Mutating a minibinder against a cupin-domain protein

A phenylalanine on a largely hydrophobic helix marked the center of the binding site on this target, a cupin type-2 domain-containing protein from the Bacteroidota/Chlorobiota group. The binder was a helical protein of 90 residues. All structures and outcomes described here came from computer prediction, and none was measured in an experiment.

Target sequence: MKIAYPHTITNSEGEKIIFHGVQKEPDGDRVLVENFVTPGHGPVMHTHFLQDESLTVVKGKIAYIVQGQEAQYAGEGETIVFKRGVPHRFWNAGPDILNCIGWIKPANTIVFFLSAIYEAQNKSGKAQPETFDGAYLLTRYAQEYDLPGIPTFVKKTVMPFTYKVGLMLGKYKHFKDAPEPVIR

Starting binder sequence: MTEEERRLLRALAVLASAFSPSGDDAKEIAKEIIEAFLNNPDGARELLRDFREQGVDLKSVIEQAKEFAEDRGLDGYSDYWRLLRRLFDR

That phenylalanine, Phe161, was surrounded by the binder's Leu12, Ala16, Ile33, Phe37, Leu47 and Phe51. Nearby, binder Glu32 and Asp50 formed salt bridges with target Lys171 and Lys164. Throughout, residues numbered above 100 belong to the target and the rest to the binder. Each round was compared with the baseline, meaning the best design up to that point.

Round 1 tested p.Gln64Asn, which was predicted to be harmless. The amide side chain in helix 4 became one carbon shorter but still lay against target Phe153. New contacts elsewhere, from Phe19 to Val158 and Ile33 to Phe132, brought no clear gain, and the starting design remained the baseline.

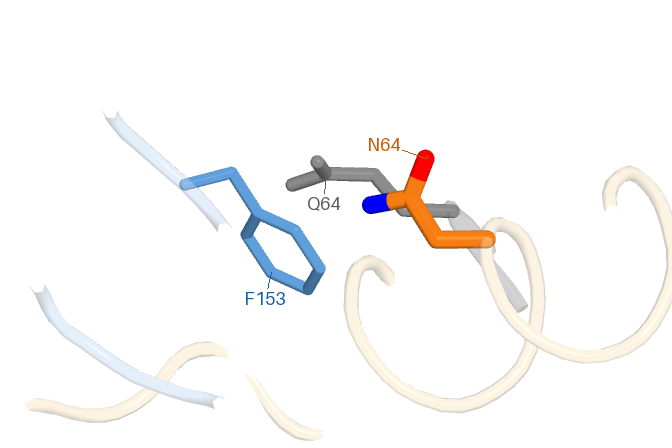
The p.Gln64Asn mutation beside target Phe153, with the old side chain in gray, the new one in orange and the target in blue. Throughout, dashed lines are the polar contacts of just the one model drawn; the discussion ignores those that don't recur across predictions.

In round 2, p.Ser22Asn/p.Ile29Phe/p.Asp50Ala/p.Gln54Leu was predicted to be very harmful, and the binder could no longer be placed reliably. Ile29 in helix 2 had fitted against target Thr131 and Phe132, where a ring may have been too bulky, and alanine could not replace Asp50's salt bridge. Ser22 and Gln54 had only grazed the target. No single cause could be separated out.

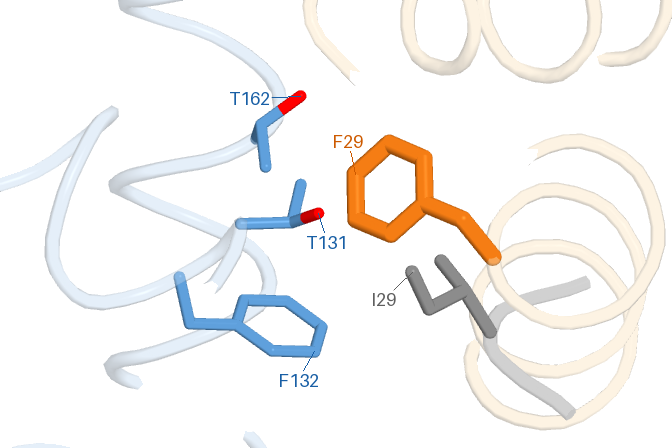
The p.Ile29Phe mutation with target Thr131, Phe132 and Thr162.

Round 3 brought p.Phe19Leu/p.Leu48Val/p.Gln64Asn/p.Asp71Arg, predicted to be helpful. Near the end of helix 1, Phe19 had rested on target Phe153 and Val154. Leu19 instead met Val158, Met159 and Thr162, keeping the backbone hydrogen bond to Gln128 and adding one to Thr131. Asn64 stayed on Phe153, joined by Val61, while positions 48 and 71 made no lasting contact. The leucine's new seat was a plausible but untested explanation, and all four mutations entered the baseline.

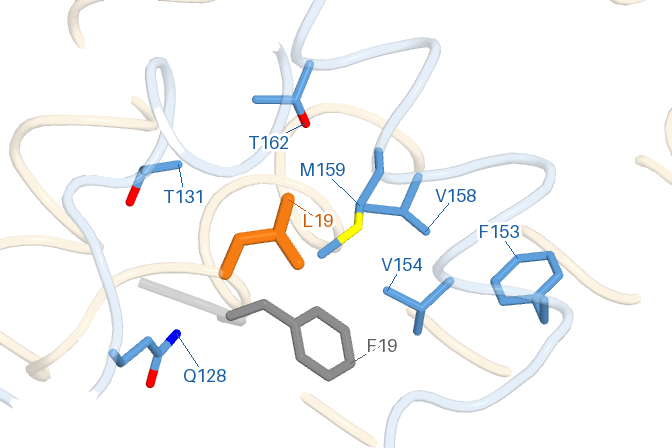
The p.Phe19Leu mutation among target Gln128, Thr131, Phe153, Val154, Val158, Met159 and Thr162.

For round 4, p.Pro21Thr/p.Phe37Leu was predicted to be helpful, and both mutations were kept. In the loop after helix 1, Pro21 had touched target Ser124, whereas Thr21 touched Lys126. Leu37 in helix 2 retained the phenylalanine's contacts with Phe161 and Met168 but gave up Val165, and Leu47 now reached Met168. A more flexible loop or a less crowded hydrophobic patch could have accounted for the gain.

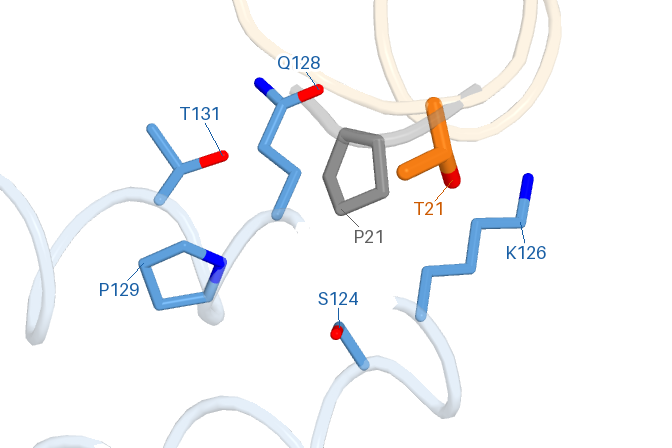
The p.Pro21Thr mutation near target Ser124, Lys126 and Gln128.

The mutations of round 5, p.Ala13Arg/p.Ala16Phe/p.Asn40Asp/p.Arg72Asn, were predicted to be severely harmful and were discarded. No dependable binding arrangement emerged. Ala16 in helix 1 had sat against target Phe161 and Thr162, probably with little room for a ring, and Arg13 put a long, charged side chain near the same spot. Asn40 and Arg72 had been peripheral.

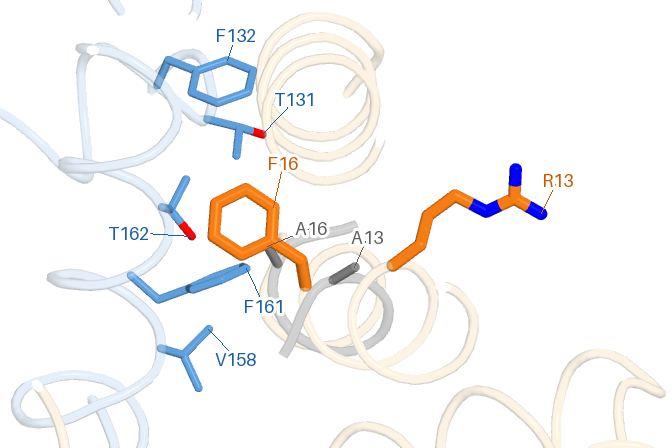
The p.Ala16Phe and p.Ala13Arg mutations near target Val158, Phe161 and Thr162.

Round 6, p.Leu12Ala/p.Glu32Trp/p.Asn40Ser/p.Phe51Tyr, was predicted to be highly harmful, leaving the binder's position uncertain. Glu32 had lain along target Leu169 while pairing with Lys171, a charge pairing that tryptophan could not supply. Leu12 and Phe51 had both covered Phe161, so shrinking one and adding a hydroxyl to the other may have compounded the loss.

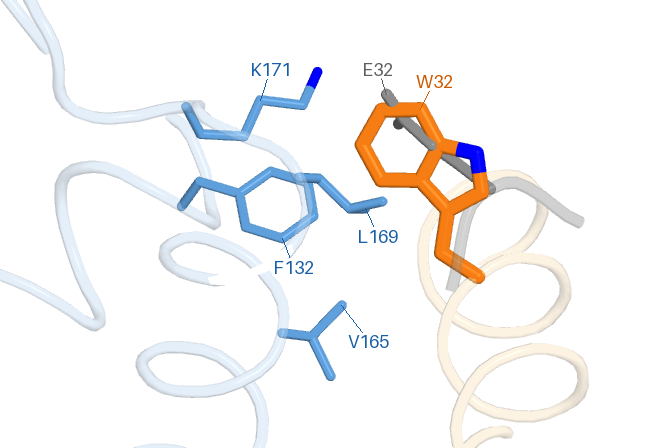
The p.Glu32Trp mutation with target Phe132, Val165, Leu169 and Lys171.

With p.Ala16Lys/p.Ala36Leu/p.Asp50Phe/p.Val56Trp, round 7 was predicted to be very harmful. The complex became too uncertain to interpret. Ala16 had lain against target Phe161 and Thr162, Ala36 against Leu169, and Val56 just within reach of Thr157. Enlarging all three may have held the proteins apart, and Phe50 also removed the charge facing Lys164.

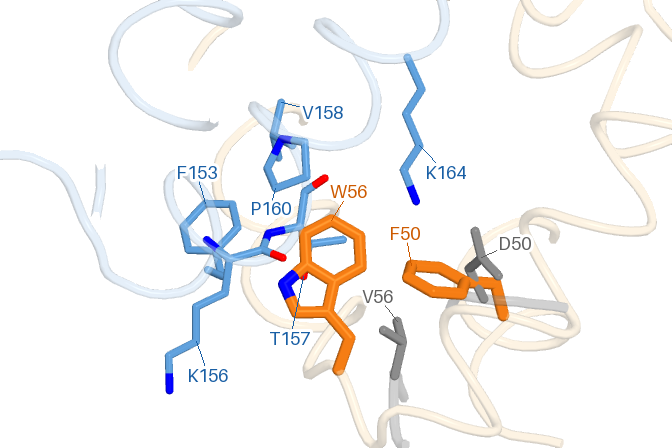
The p.Asp50Phe and p.Val56Trp mutations near target Lys156, Thr157, Pro160 and Lys164.

Round 8 tested p.Asp50Glu alone, and it was predicted to be strongly harmful, with no reliable placement of the binder. Asp50 in helix 3 had paired with target Lys164. Glutamate keeps the charge and adds just one methylene, so the result suggested that side-chain length mattered here, although the contacts did not explain so large an effect.

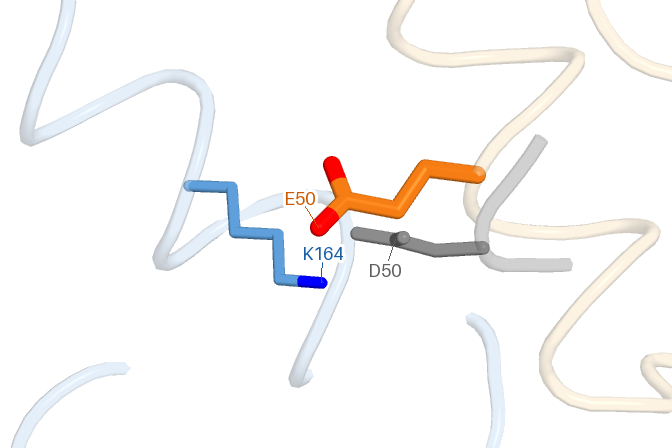
The p.Asp50Glu mutation opposite target Lys164.

In round 9, p.Ser20Glu/p.Asp79Glu was predicted to be very harmful and gave no trustworthy complex. Ser20, at the end of helix 1, had brushed target Gln128 and Thr131, while Asp79 in helix 5 had no stable contact. A charge brought close to the target's nonpolar surface at position 20 was the likelier culprit, but it was not tested alone.

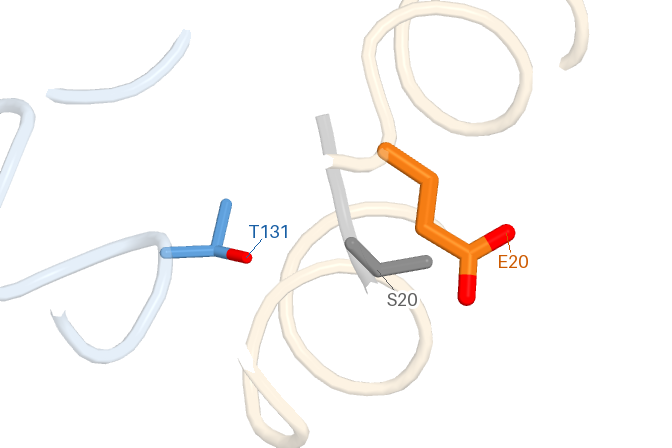
The p.Ser20Glu mutation next to target Thr131.

Round 10 introduced p.Ser20Leu, which was predicted to be helpful and became part of the baseline. Where serine had hardly made contact, leucine nestled against target Val158, Met159 and Thr162, and its backbone hydrogen-bonded to Thr131. Thr21 also bonded to Thr131, while Ser22 took over its contact with Lys126. Leu20 occupied the patch previously used by Leu19, suggesting that the helix end had shifted. Burying a nonpolar side chain from this position probably drove the gain.

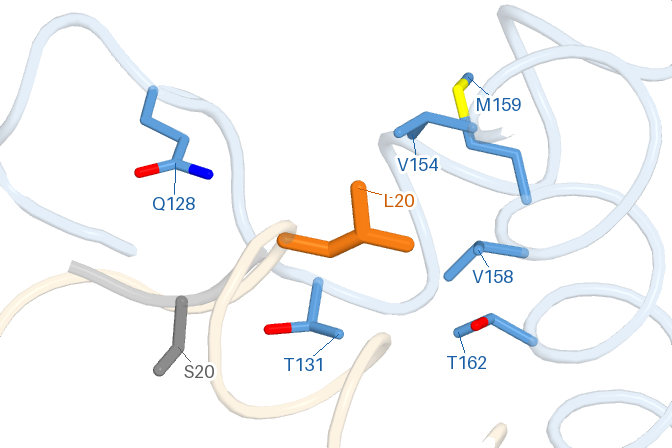
The p.Ser20Leu mutation with target Gln128, Thr131, Val158, Met159 and Thr162.

The pair in round 11, p.Glu32Ile/p.Phe51Ala, was predicted to be severely harmful. The binder lacked a well-defined position. Isoleucine might have covered target Leu169 but could not pair with Lys171, and alanine removed the ring that had spanned Thr157 and Phe161. Either loss could have been responsible.

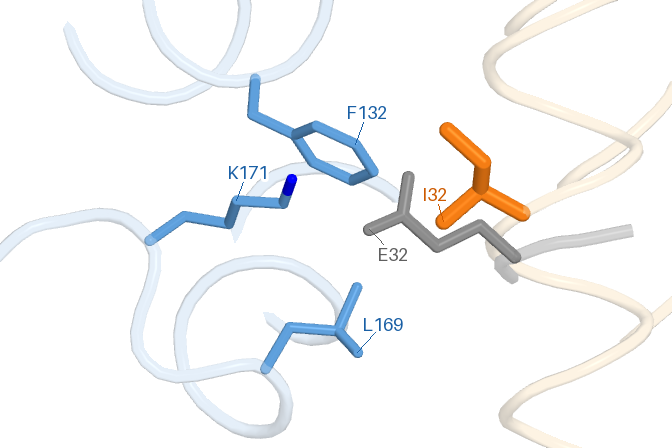
The p.Glu32Ile mutation beside target Phe132, Leu169 and Lys171.

Round 12 combined p.Leu12Ala/p.Leu19Tyr/p.Ala44Glu/p.Leu47Ile and was predicted to be harmful, though less drastically. Ala12 still touched target Phe161, and Ile47 kept leucine's contacts with Phe161, Lys164 and Met168. Tyr19 held the backbone bond to Gln128 and added Val154, while Glu44, like alanine, only skimmed Met168. These similar contacts offered no clear explanation, although alanine presumably covered less of Phe161. The baseline was unchanged.

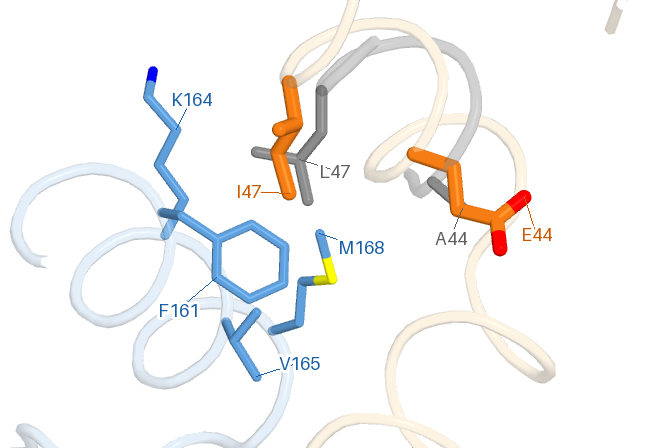
The p.Leu47Ile and p.Ala44Glu mutations near target Phe161, Lys164, Val165 and Met168.

Round 13 tried p.Asp50Glu on the baseline that now carried Leu20, and again it was predicted to be very harmful. Replacing the aspartate paired with target Lys164 once more left no credible complex, so the preference for the shorter acid held in both backgrounds.

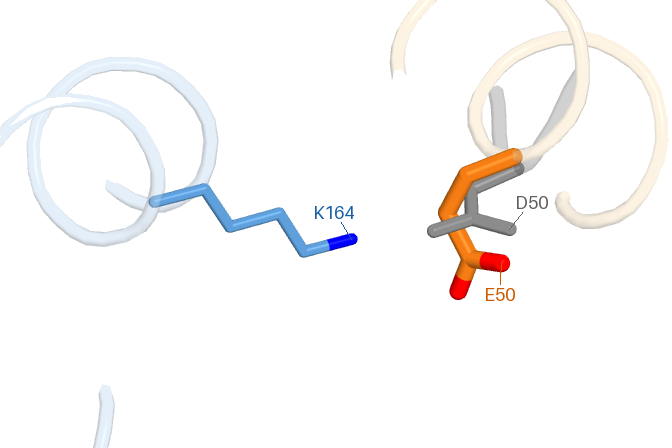
The p.Asp50Glu mutation and target Lys164.

In round 14, the single mutation p.Leu47Phe was predicted to be highly harmful. Leu47 in helix 3 had fitted among target Phe161, Lys164 and Met168. Phenylalanine kept the first two but lost Met168. Both side chains are hydrophobic, so the larger, rigid ring was probably the wrong shape for this space.

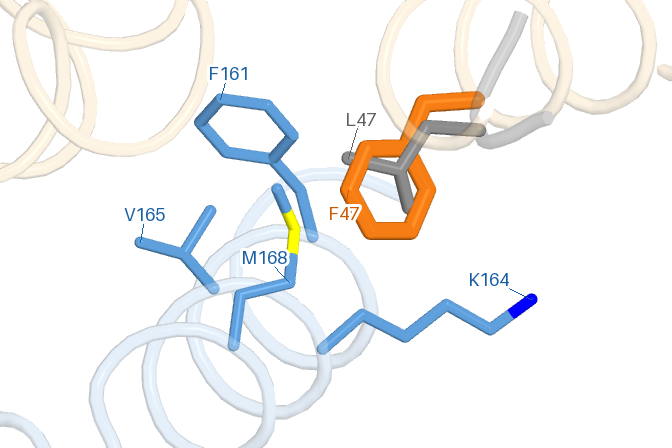
The p.Leu47Phe mutation among target Phe161, Lys164, Val165 and Met168.

Round 15, p.Ala13Leu/p.Ile33Ser/p.Leu37Phe/p.Asn40Asp, was predicted to be very harmful. Ile33 in helix 2 had packed against target Phe132, Phe161 and Val165, whereas serine scarcely reached Val165. The restored Phe37 regained Val165, and positions 13 and 40 kept their contacts. Elsewhere, Ala16 and Ile29 gained packing, but Leu19 and Thr21 lost hydrogen bonds to Gln128 and Thr131. A hydrophobic gap at position 33 seemed the most likely cause.

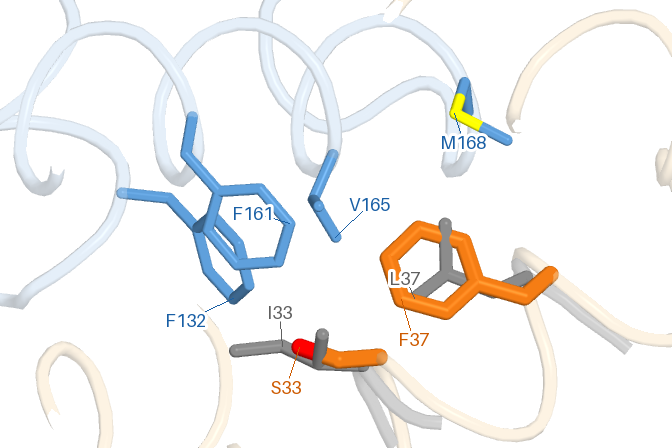
The p.Leu37Phe and p.Ile33Ser mutations with target Phe132, Phe161, Val165 and Met168.

The set in round 16, p.Ala13Ile/p.Gly23Ser/p.Glu32Arg/p.Leu47Phe, was predicted to be strongly harmful, and the binding arrangement was unresolved. Arg32 put a positive charge where glutamate had paired with target Lys171, while Ala13 and Gly23 had made little or no contact. Phe47 had already been damaging alone, so the other mutations could not be judged.

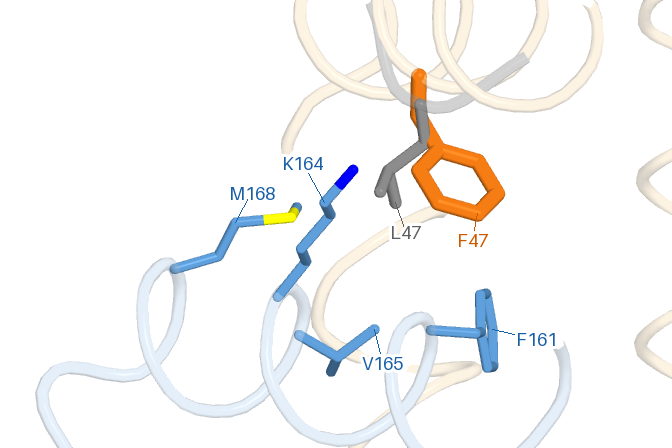
The p.Leu47Phe mutation shown against target Phe161, Lys164 and Met168.

In round 17, p.Ile29Leu/p.Tyr77Asp was predicted to be helpful, and both were carried forward. Ile29 had by then only a light touch on target Thr131 and Phe132, whereas Leu29 packed against both. Loop position 77 made no steady contact with either side chain. Ala16 gained Phe161, though the Thr21 bond to Thr131 and the contacts of Ser22 with Lys126 and Ile33 with Phe132 disappeared. Leucine, which branches farther from the backbone, may have fitted better, but an indirect effect of Asp77 remained possible.

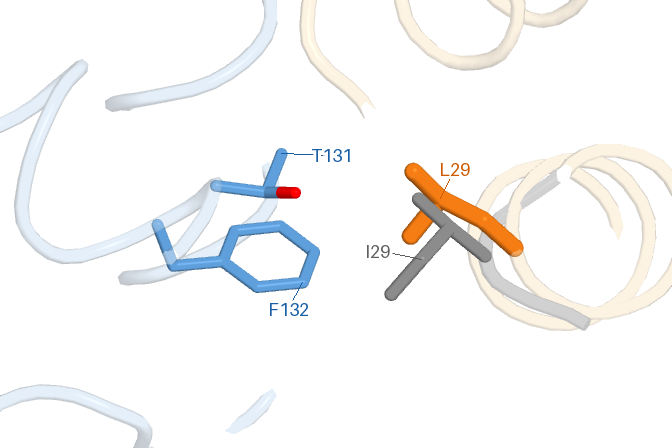
The p.Ile29Leu mutation beside target Thr131 and Phe132.

Round 18 tested p.Leu12Tyr/p.Leu20Val/p.Ala36Asp/p.Phe68Ala, predicted to be severely harmful, with no convincing placement of the binder. Valine may have been too short to follow Leu20 into the patch of target Val158, Met159 and Thr162. Asp36 set a charge against Leu169, Tyr12 added bulk at Phe161, and Ala68 removed a ring from Phe153. Any of these could have contributed.

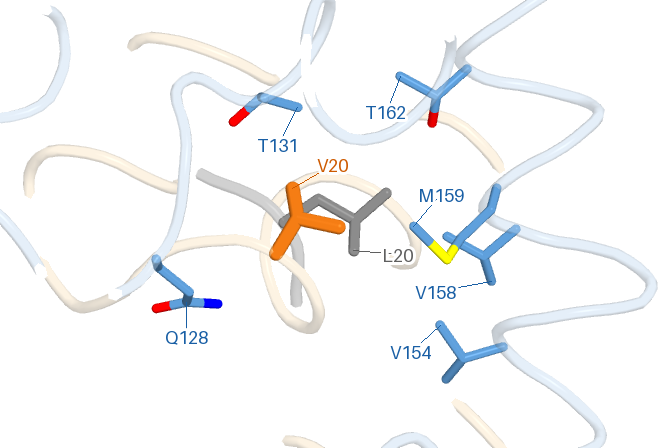
The p.Leu20Val mutation with target Thr131, Val158, Met159 and Thr162.

The best design overall was the baseline from round 17, predicted to be far better than the start and to form a well-defined interface. It carried p.Phe19Leu/p.Ser20Leu/p.Pro21Thr/p.Ile29Leu/p.Phe37Leu/p.Leu48Val/p.Gln64Asn/p.Asp71Arg/p.Tyr77Asp.

Final binder sequence: MTEEERRLLRALAVLASALLTSGDDAKELAKEIIEALLNNPDGARELVRDFREQGVDLKSVIENAKEFAERRGLDGDSDYWRLLRRLFDR

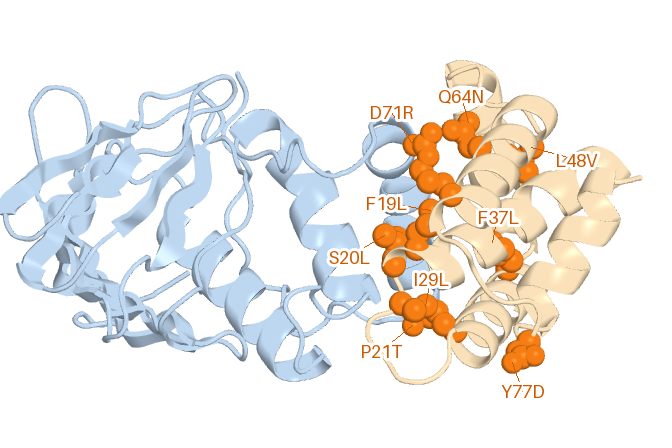
The final complex, with the target in pale blue, the binder in pale orange and the side chains that differ from the start as orange spheres.

The predictions favored a binder that enclosed target Phe161 with closely fitting nonpolar side chains: Leu12, Ala16, Ile33, Leu37, Leu47 and Phe51. On one flank, Leu20 filled the patch at Val158, Met159 and Thr162, Leu29 covered Thr131 and Phe132, and the backbone of residues 19 to 22 hydrogen-bonded to Gln128 and Thr131. Leu15, Val61, Asn64 and Phe68 covered Phe153, while Asp50 and Glu32 supplied acids for Lys164 and Lys171.

Single mutations gave the firmest evidence, favoring leucine over serine at position 20, leucine over phenylalanine at 47, and aspartate over glutamate at 50. Combined mutations argued more tentatively against enlarging Ala16 or Ala36, shrinking Leu12, Ile33 or Phe51, placing a charge at 20, or removing the acid at 32. Across the site, the predictions favored side chains matched in size and shape as well as in hydrophobicity or charge.